Fitting a two-helix minibinder to a RICIN domain-containing protein

A phenylalanine sits on a loop of this target, offering a greasy ring right beside the hydroxyl of a serine. The target is a RICIN domain-containing protein from Actinomycetes, possibly just one domain of it, and the binder is a 69-residue minibinder with two helices. Every structure and ranking here is a computer's prediction of the interface, and none comes from an experiment.

The target sequence: MRLFVTTAALLLAGTGLLADAAGASAATSSRGPEAHSAAQSFNQIRNAAFSQCIDAPGGALNVQLRLAPCSRSTGTRLWTFVPTGAANTFFVVNRASGFCMEVNNGTSTPGETVDEFTCNGSAAEQWVAEGLTLRHAGTNQCLDTVGGRGSNLMQFTCGQAVPAGAQSWIIE

The starting binder: SIQELYEKAKEQLKDYKFVYKFSKKREKNYKSKKGYSKKIVEAVKYFVEFLKELIEELEELIEELKKLQ

Predicted complex (target, then binder):
């Protein structure tokens, strides 16, 4: 994995500071993963449909991620985006555990669980930030919820959110 | 502004060093008594090296931004 030469430019471009300085002011209102992912400190990731945040219960290895009440003082509910070197593609790392968000089975089956695991750089841990969505690089499925408030997260066919906004995430 | 970029880069560096600290600890654990596969051990080692390079490049950027102020 080679990132050492271009990483600084990628980090600045991903923050939008250099690109936005070139005159992209109309695109600055978005708070989705694409607009905020590369330069953000540890932040909460809020589901637009249910107004709850991604939590890794207990910060445990292999724990299923779930929605939980948002709390900036709760480290298991704070995440940072670490660029992979590929366009808009990131590792999503938990503040409390240091684990990476992943889809563990390698299968494309919609509904597969999303958990956290030791960061290892594999495609299972890489997420493409596109507008408000997080698409899994290994399976091309989008981060979604199994149900409503308090429910576990899953990957699911992008664009098939129920209710609307269940695949939309706000970094704050 | 150059000042805003500098401050964001410093915050980003703190976060990446935090992730690096966790990854180093896990690399050590994977090399010890747990019997993990060669593939996972090597992948974790590679991720640690990736983070180290990312941090070094970010430190260089921060120094350049400092000079511009």
């Amino acid at each position: 994995m080679r990132l050492f030469v271009t990483t600084a430019a990628l980090l600045l471009a991903g923050t939008g500071l250099l690109a936005d300085a070139a005159g992209a002011s109309a695109a600055t209102s978005s708070r989705g993963p694409e607009a905020h992912s590369a330069a953000q400190s540890f932040n909460q990731i809020r589901n637009a449909a249910f107004s709850q945040c991604i939590d890794a219960p207990g910060g445990a290895l292999n724990v299923q991620l779930r929605l939980a009440p948002c709390s900036r003082s709760t480290g298991t509910r704070l995440w940072t985006f670490v660029p992979t070197g590929a366009a808009n593609t990131f590792f999503v790392v938990n503040r409390a555990s240091g684990f990476c968000m992943e889809v563990n089975n390698g299968t494309s089956t919609p509904g597969e669980t999303v958990d956290e695991f030791t960061c290892n750089g594999s495609a299972a841990e890489q997420w493409v930030a596109e507008g408000l969505t997080l698409r899994h690089a290994g399976t091309n499925q989008c981060l979604d919820t199994v149900g409503g408030r308090g429910s576990n997260l899953m990957q699911f066919t992008c664009g098939q959110a129920v209710p609307a906004g269940a695949q939309s995430w706000i970094i704050e | 502004s150059i000042q805003e970029l500098y401050e964001k880069a410093k915050e980003q560096l703190k976060d990446y060093k935090f992730v690096y600290k966790f990854s180093k600890k896990r690399e050590k654990n994977y090399k010890s008594k747990k019997g993990y596969s060669k593939k996972i051990v090597e992948a974790v080692k590679y991720f640690v090296e990736f983070l180290k390079e990312l941090i070094e490049e970010l430190e260089e950027l921060i120094e350049e931004l400092k000079k511009l102020q």

At the start, the binder's first helix places Asp15 against that pair, the target's Ser41 and Phe42, and runs on toward the target's Gly98 and Thr118. The second helix lays Phe47 and Phe50 against the target's Phe91. Each mutant carries one or more swaps in the binder and is compared with the best design so far.

Ala43Gly ranks better. In the second helix, Ala43 rests against the target's Asn120, while glycine only grazes Asn120 and Gly121. The binder's Tyr46 now reaches the target's Gly121, though a few contacts elsewhere disappear. Glycine usually costs a helix some stability, but removing the methyl group may let this one settle more comfortably against the target's loop. Gly43 is carried forward.

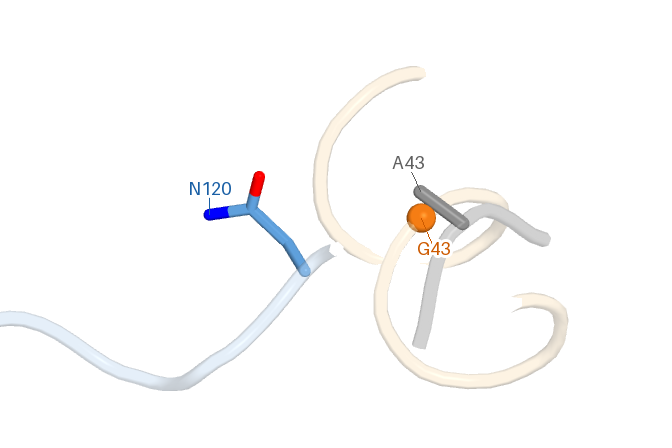
Ala43Gly beside the target's Asn120, with the old side chain in gray, the new one in orange and target residues in blue. Only one of the repeated predictions is pictured each time, with dashes for its possible hydrogen bonds; the description keeps to bonds found in a majority of the models.

Tyr30Lys + Gly43Ser + Phe47Lys ranks far worse. The prediction no longer places the binder with any certainty, so there are no new contacts to read. Before the swaps, Tyr30 hydrogen-bonds to the target's Thr118, and Phe47 lies against its Phe91, Cys119 and Asn120. Two rings become charged chains and the glycine gains a side chain, and any of these could be responsible.

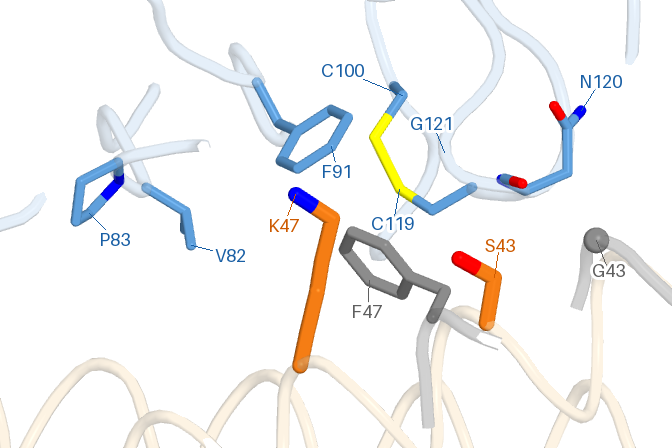
Phe47Lys and Gly43Ser, laid onto the earlier design's pose, near the target's Phe91, Cys119 and Asn120.

With Glu53Pro, the design ranks lower. Glu53 only brushes the target's Leu3, and proline makes no lasting contact. One turn along the second helix, Glu57 loses its hydrogen bond to the backbone of the target's Phe4. Proline lacks the amide hydrogen that a helix relies on, so the likely cost is a distorted helix.

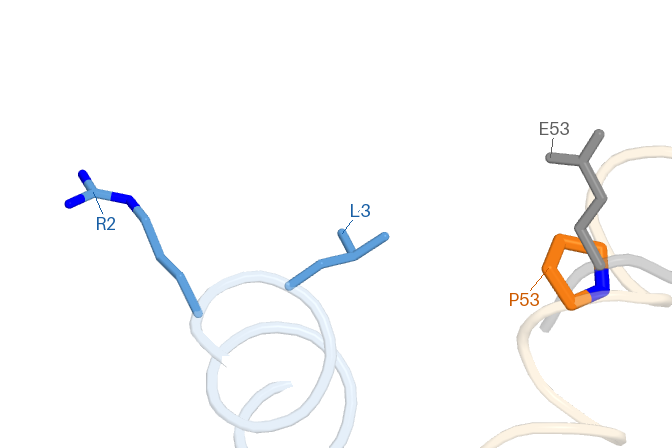
Glu53Pro near the target's Arg2 and Leu3.

Tyr16Ala + Ile40Glu ranks about the same and is not kept. Tyr16, in the first helix, gives up its contact with the target's Val82 and Pro83, and Ile40, in the second, leaves the target's Phe117. Neither replacement stays in touch with the target. The binder's Asp15 gains a hydrogen bond to the target's Thr80 but has less contact with Phe42. The two large side chains seem dispensable at this stage, though the contacts do not say why.

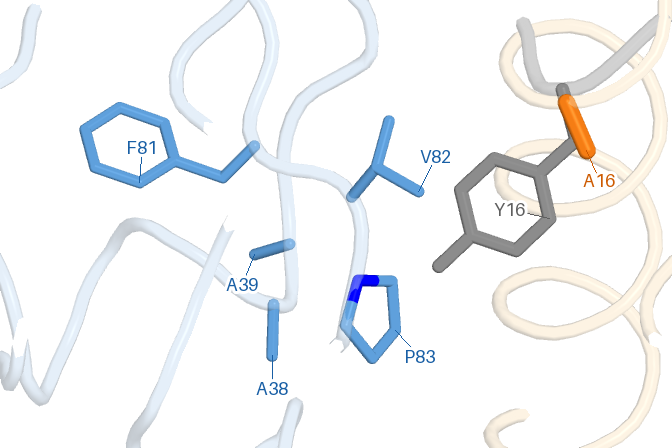
Tyr16Ala with the target's Phe81, Val82 and Pro83.

Glu11Ile + Leu54Val ranks higher. In the first helix, Glu11's hydrogen bond to the target's Ser41 gives way to isoleucine nestling against Ala38 and Ser41. In the second, the smaller valine leaves the target's Thr7 and Pro83 for its Leu10. The binder's Tyr16 also gains a hydrogen bond to the backbone of the target's Phe81. Better nonpolar fit could explain the gain, but neither swap can be credited alone. Both are kept.

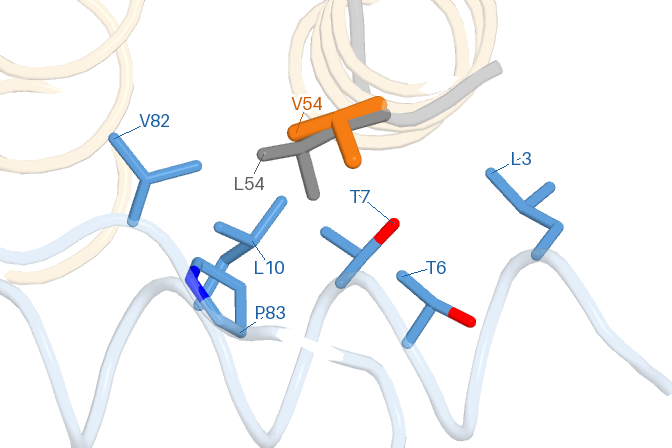
Leu54Val among the target's Thr7, Leu10, Val82 and Pro83.

Val54Ile leaves the ranking essentially unchanged. Valine touches the target's Leu10, whereas isoleucine only skims Val82 and Pro83. Both are branched and nonpolar, and the extra carbon appears to find nothing useful to fill. Valine stays.

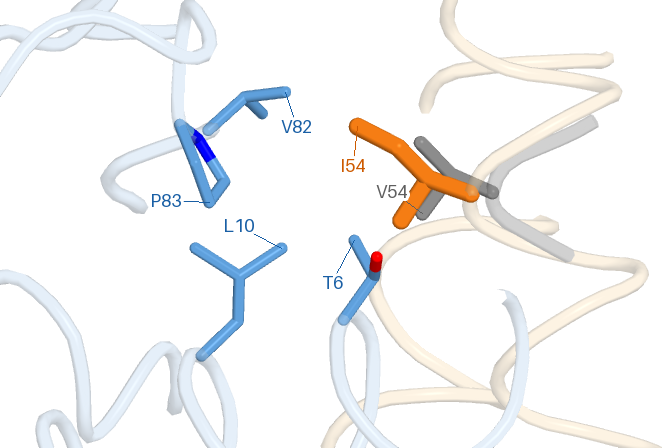
Val54Ile near the target's Leu10, Val82 and Pro83.

Ser23Tyr ranks better. Serine at this point in the first helix has no regular partner on the target. Tyrosine reaches across to the target's Gly98 and Cys119, lying against both and hydrogen-bonding to their backbone. Glycine leaves its main chain exposed, which plausibly suits a flat ring tipped with a hydroxyl. The binder's Tyr30 loses its hold on the target's Thr118, but Val19 gains contact with the target's Phe42. Tyr23 joins the best design so far.

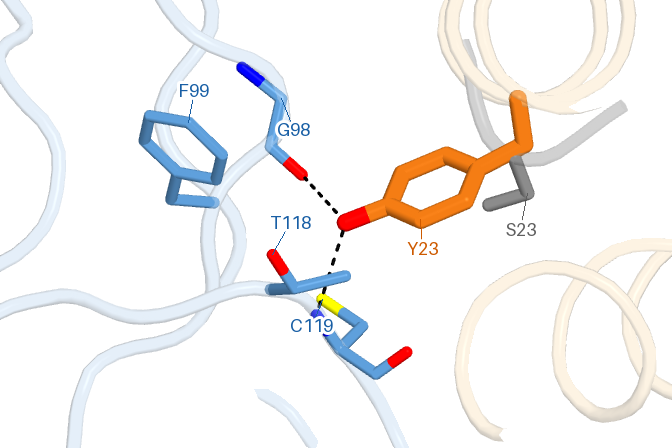
Ser23Tyr with the target's Gly98, Phe99, Thr118 and Cys119.

Glu49Asp ranks level with the best design so far. Neither acid engages the target from this spot on the second helix, and the only loss is a contact between the binder's Glu57 and the target's Leu3. Shortening a side chain away from the interface while keeping its charge would be expected to matter little. Glu49 remains.

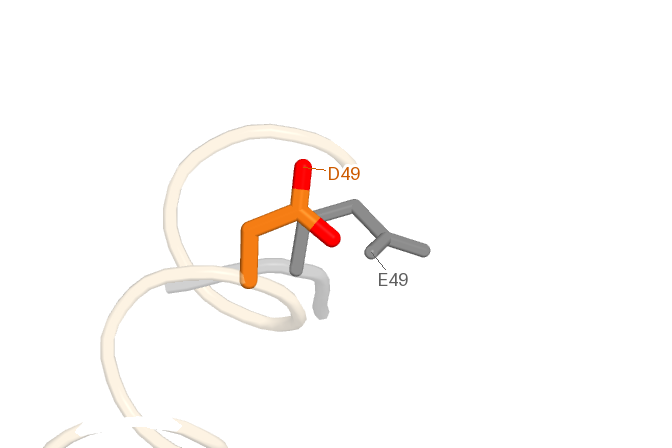
Glu49Asp, with no target residue close enough to be drawn.

Tyr23Met + Phe47Lys ranks far lower, and the binder has no dependable position on the target. Methionine cannot reproduce Tyr23's hydrogen bonding to the target's Gly98 and Cys119. Lysine puts a charge where Phe47 meets the target's nonpolar Phe91 and Cys119. Both mutants with Lys47 have now lost their footing, which casts suspicion on that swap, although each carries other changes.

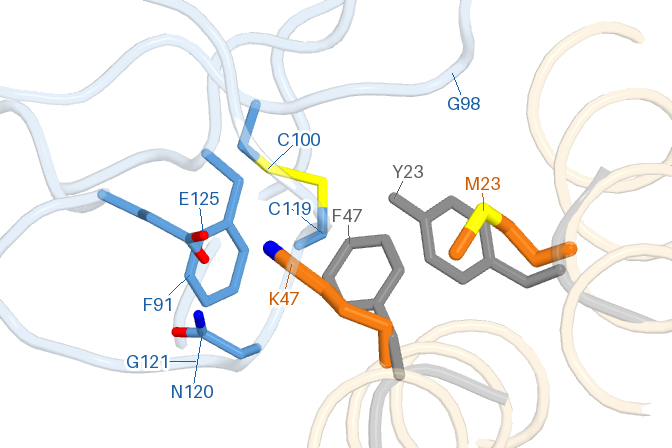
Phe47Lys and Tyr23Met, laid onto the earlier design's pose, near the target's Phe91, Gly98 and Cys119.

Asp15Leu ranks far worse. Asp15 sits snugly against the target's Ser41 and Phe42, hydrogen-bonding to the serine and to the phenylalanine's backbone. Leucine is similar in size but cannot make those bonds, and it ends up against the target's Thr80. The whole binder shifts, with Ile11 leaving the target's Ser41 and Val19 leaving its Phe42. This single swap suggests that the aspartate holds the first helix in register on the loop.

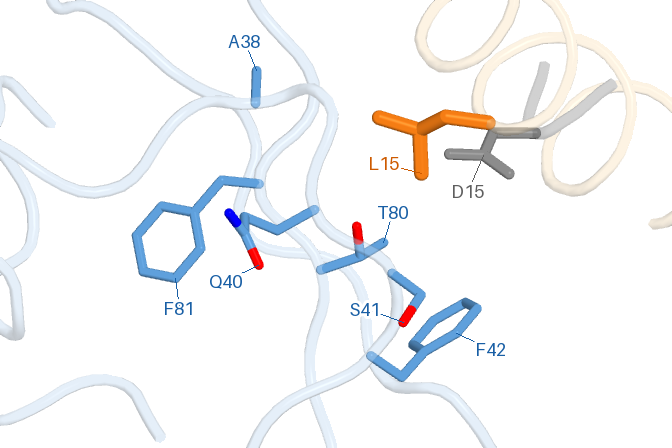
Asp15Leu with the target's Ser41, Phe42 and Thr80.

For Tyr46Phe, the ranking hardly moves. Either ring lies along the target's Asn120 and Gly121, though the binder's Phe50 loses touch with the target's Val82. The hydroxyl apparently adds little at this position in the second helix, where the ring makes the contact. Tyr46 is retained.

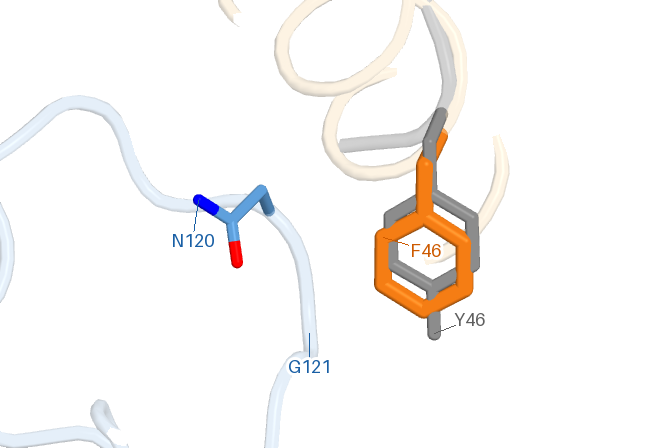
Tyr46Phe beside the target's Asn120 and Gly121.

Asp15Ile + Phe22Thr + Tyr23Trp ranks far lower. Isoleucine touches the target's Ser41 and Thr80 but makes none of the aspartate's hydrogen bonds. Threonine hardly reaches Gly98, where Phe22 had covered the target's Ala96, Ser97 and Gly98. Tryptophan spreads over more of the target and still bonds to the Gly98 backbone, but loses the bond to Cys119. The binder shifts much as it does with Asp15Leu, so losing the aspartate may be enough to explain the drop. Tryptophan's own effect remains unknown.

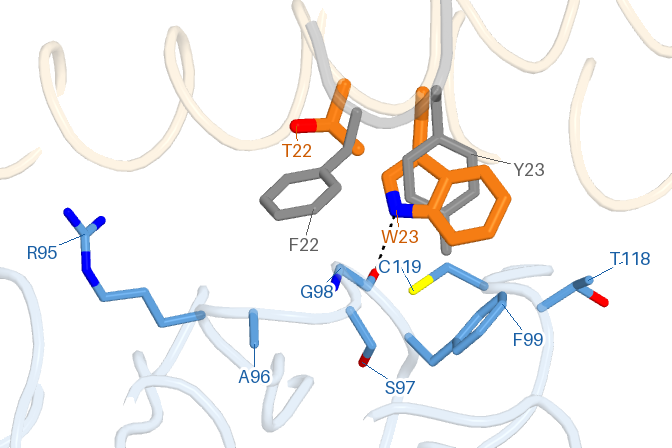
Tyr23Trp and Phe22Thr near the target's Ser97, Gly98, Phe99 and Cys119.

Gln12Asn + Lys39Val + Leu51Thr ranks much worse. Gln12, in the first helix, hydrogen-bonds to the backbone of the target's Leu10, while the shorter asparagine makes only glancing contacts nearby. In the second helix, position 39 trades a faint touch on the target's Asn120 for contact with Phe117, and position 51 loses its slight contact with the target's Val82. The binder moves, and Asp15, though unchanged, comes away from the target's Phe42. That may be the real cost, but it cannot be pinned on one swap.

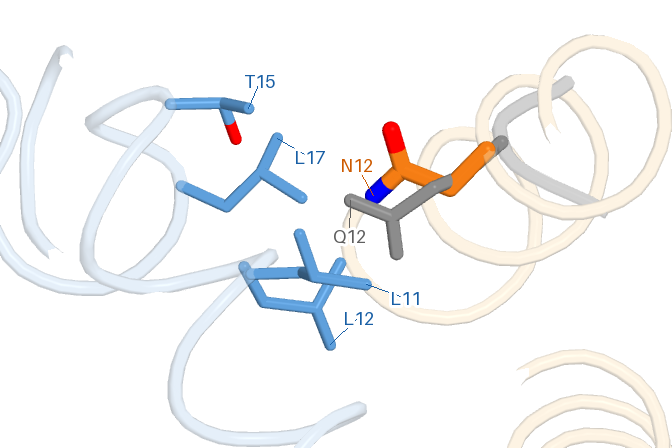
Gln12Asn, with the old binder laid onto the new pose, near the target's Leu11, Leu12, Thr15 and Leu17.

Tyr23Met + Ile40Asp ranks lower. Methionine still touches the target's Cys119 but loses Gly98 and the backbone hydrogen bonding. Aspartate only grazes the target's Phe117, where Ile40 had rested against Phe117 and Thr118. The binder shifts, and its Tyr30 returns to the target's Thr118. Since an earlier mutant tolerates an acid at position 40, losing the tyrosine is the likelier cause. Met23 does allow a pose here, which further implicates Lys47 in the earlier pairing.

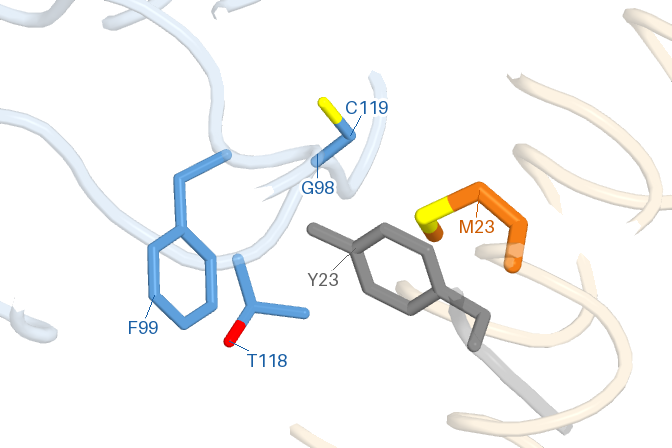
Tyr23Met with the target's Gly98, Phe99, Thr118 and Cys119.

Phe22Glu + Ile40Leu + Phe50Asn ranks higher. Glu22 gives up the ring's contact with the target's Ala96 through Gly98, and Leu40 keeps Thr118 while letting go of Phe117. Phe50 had lain against the target's Val82, Thr84 and Phe91, and asparagine instead hydrogen-bonds to the backbone of Pro83. The binder's Leu51 and Val54 now meet the target's Val82 and Pro83, and Gln12 bonds to the target's Thr80. A smaller, polar residue at position 50 may let the second helix fit this strand better, though the swaps are not tested separately. All three are kept.

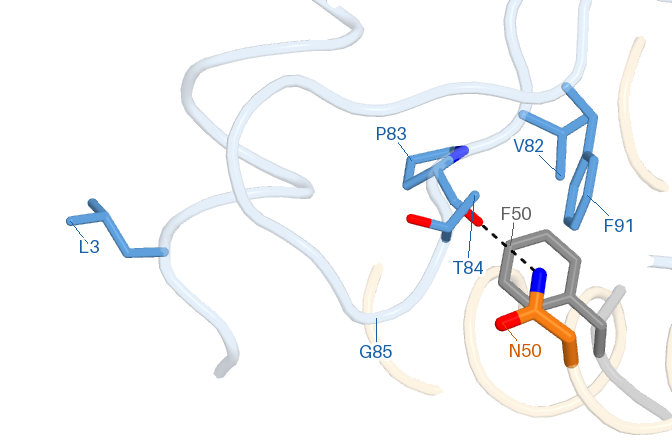
Phe50Asn among the target's Val82, Pro83, Thr84 and Phe91.

That mutant is the best design overall. It carries Glu11Ile + Phe22Glu + Ser23Tyr + Ile40Leu + Ala43Gly + Phe50Asn + Leu54Val, ranks far better than the start, and has a confidently predicted interface.

The final binder: SIQELYEKAKIQLKDYKFVYKEYKKREKNYKSKKGYSKKLVEGVKYFVENLKEVIEELEELIEELKKLQ

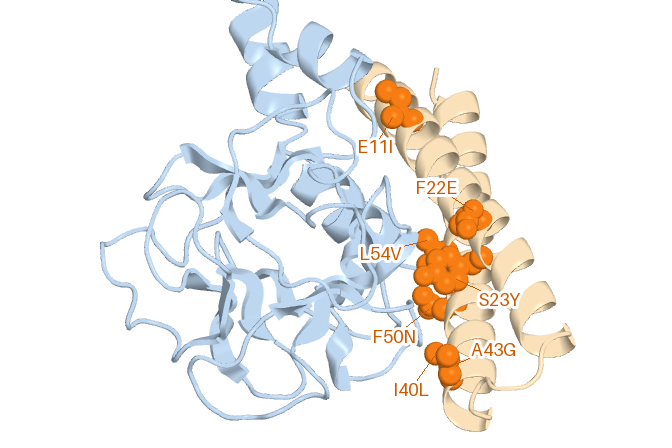
The final complex, with the target in pale blue, the binder in pale orange and the side chains that differ from the start as orange spheres.

On the binder's first helix, the predictions favor aspartate at position 15, hydrogen-bonded to the target's Ser41 and the Phe42 backbone, with nonpolar Ile11, Phe18 and Val19 around it. They also favor tyrosine at position 23, long enough to reach the backbone of the target's Gly98 and Cys119. These two positions have the clearest support, since single swaps isolate each.

On the second helix, the predictions favor glycine at position 43 beside the target's Asn120 loop and, with less direct evidence, a nonpolar ring at 47 against the target's Phe91 and Cys119. Tyrosine or phenylalanine serves at 46, and valine or isoleucine at 54. Asn50 and Leu51 meet the target's Pro83 and Val82 in the best design, which needs no ring at 22 or 50. The changes to avoid, as modelled, are a greasy replacement for Asp15, proline at 53 in mid-helix and, probably, lysine at 47 or methionine at 23.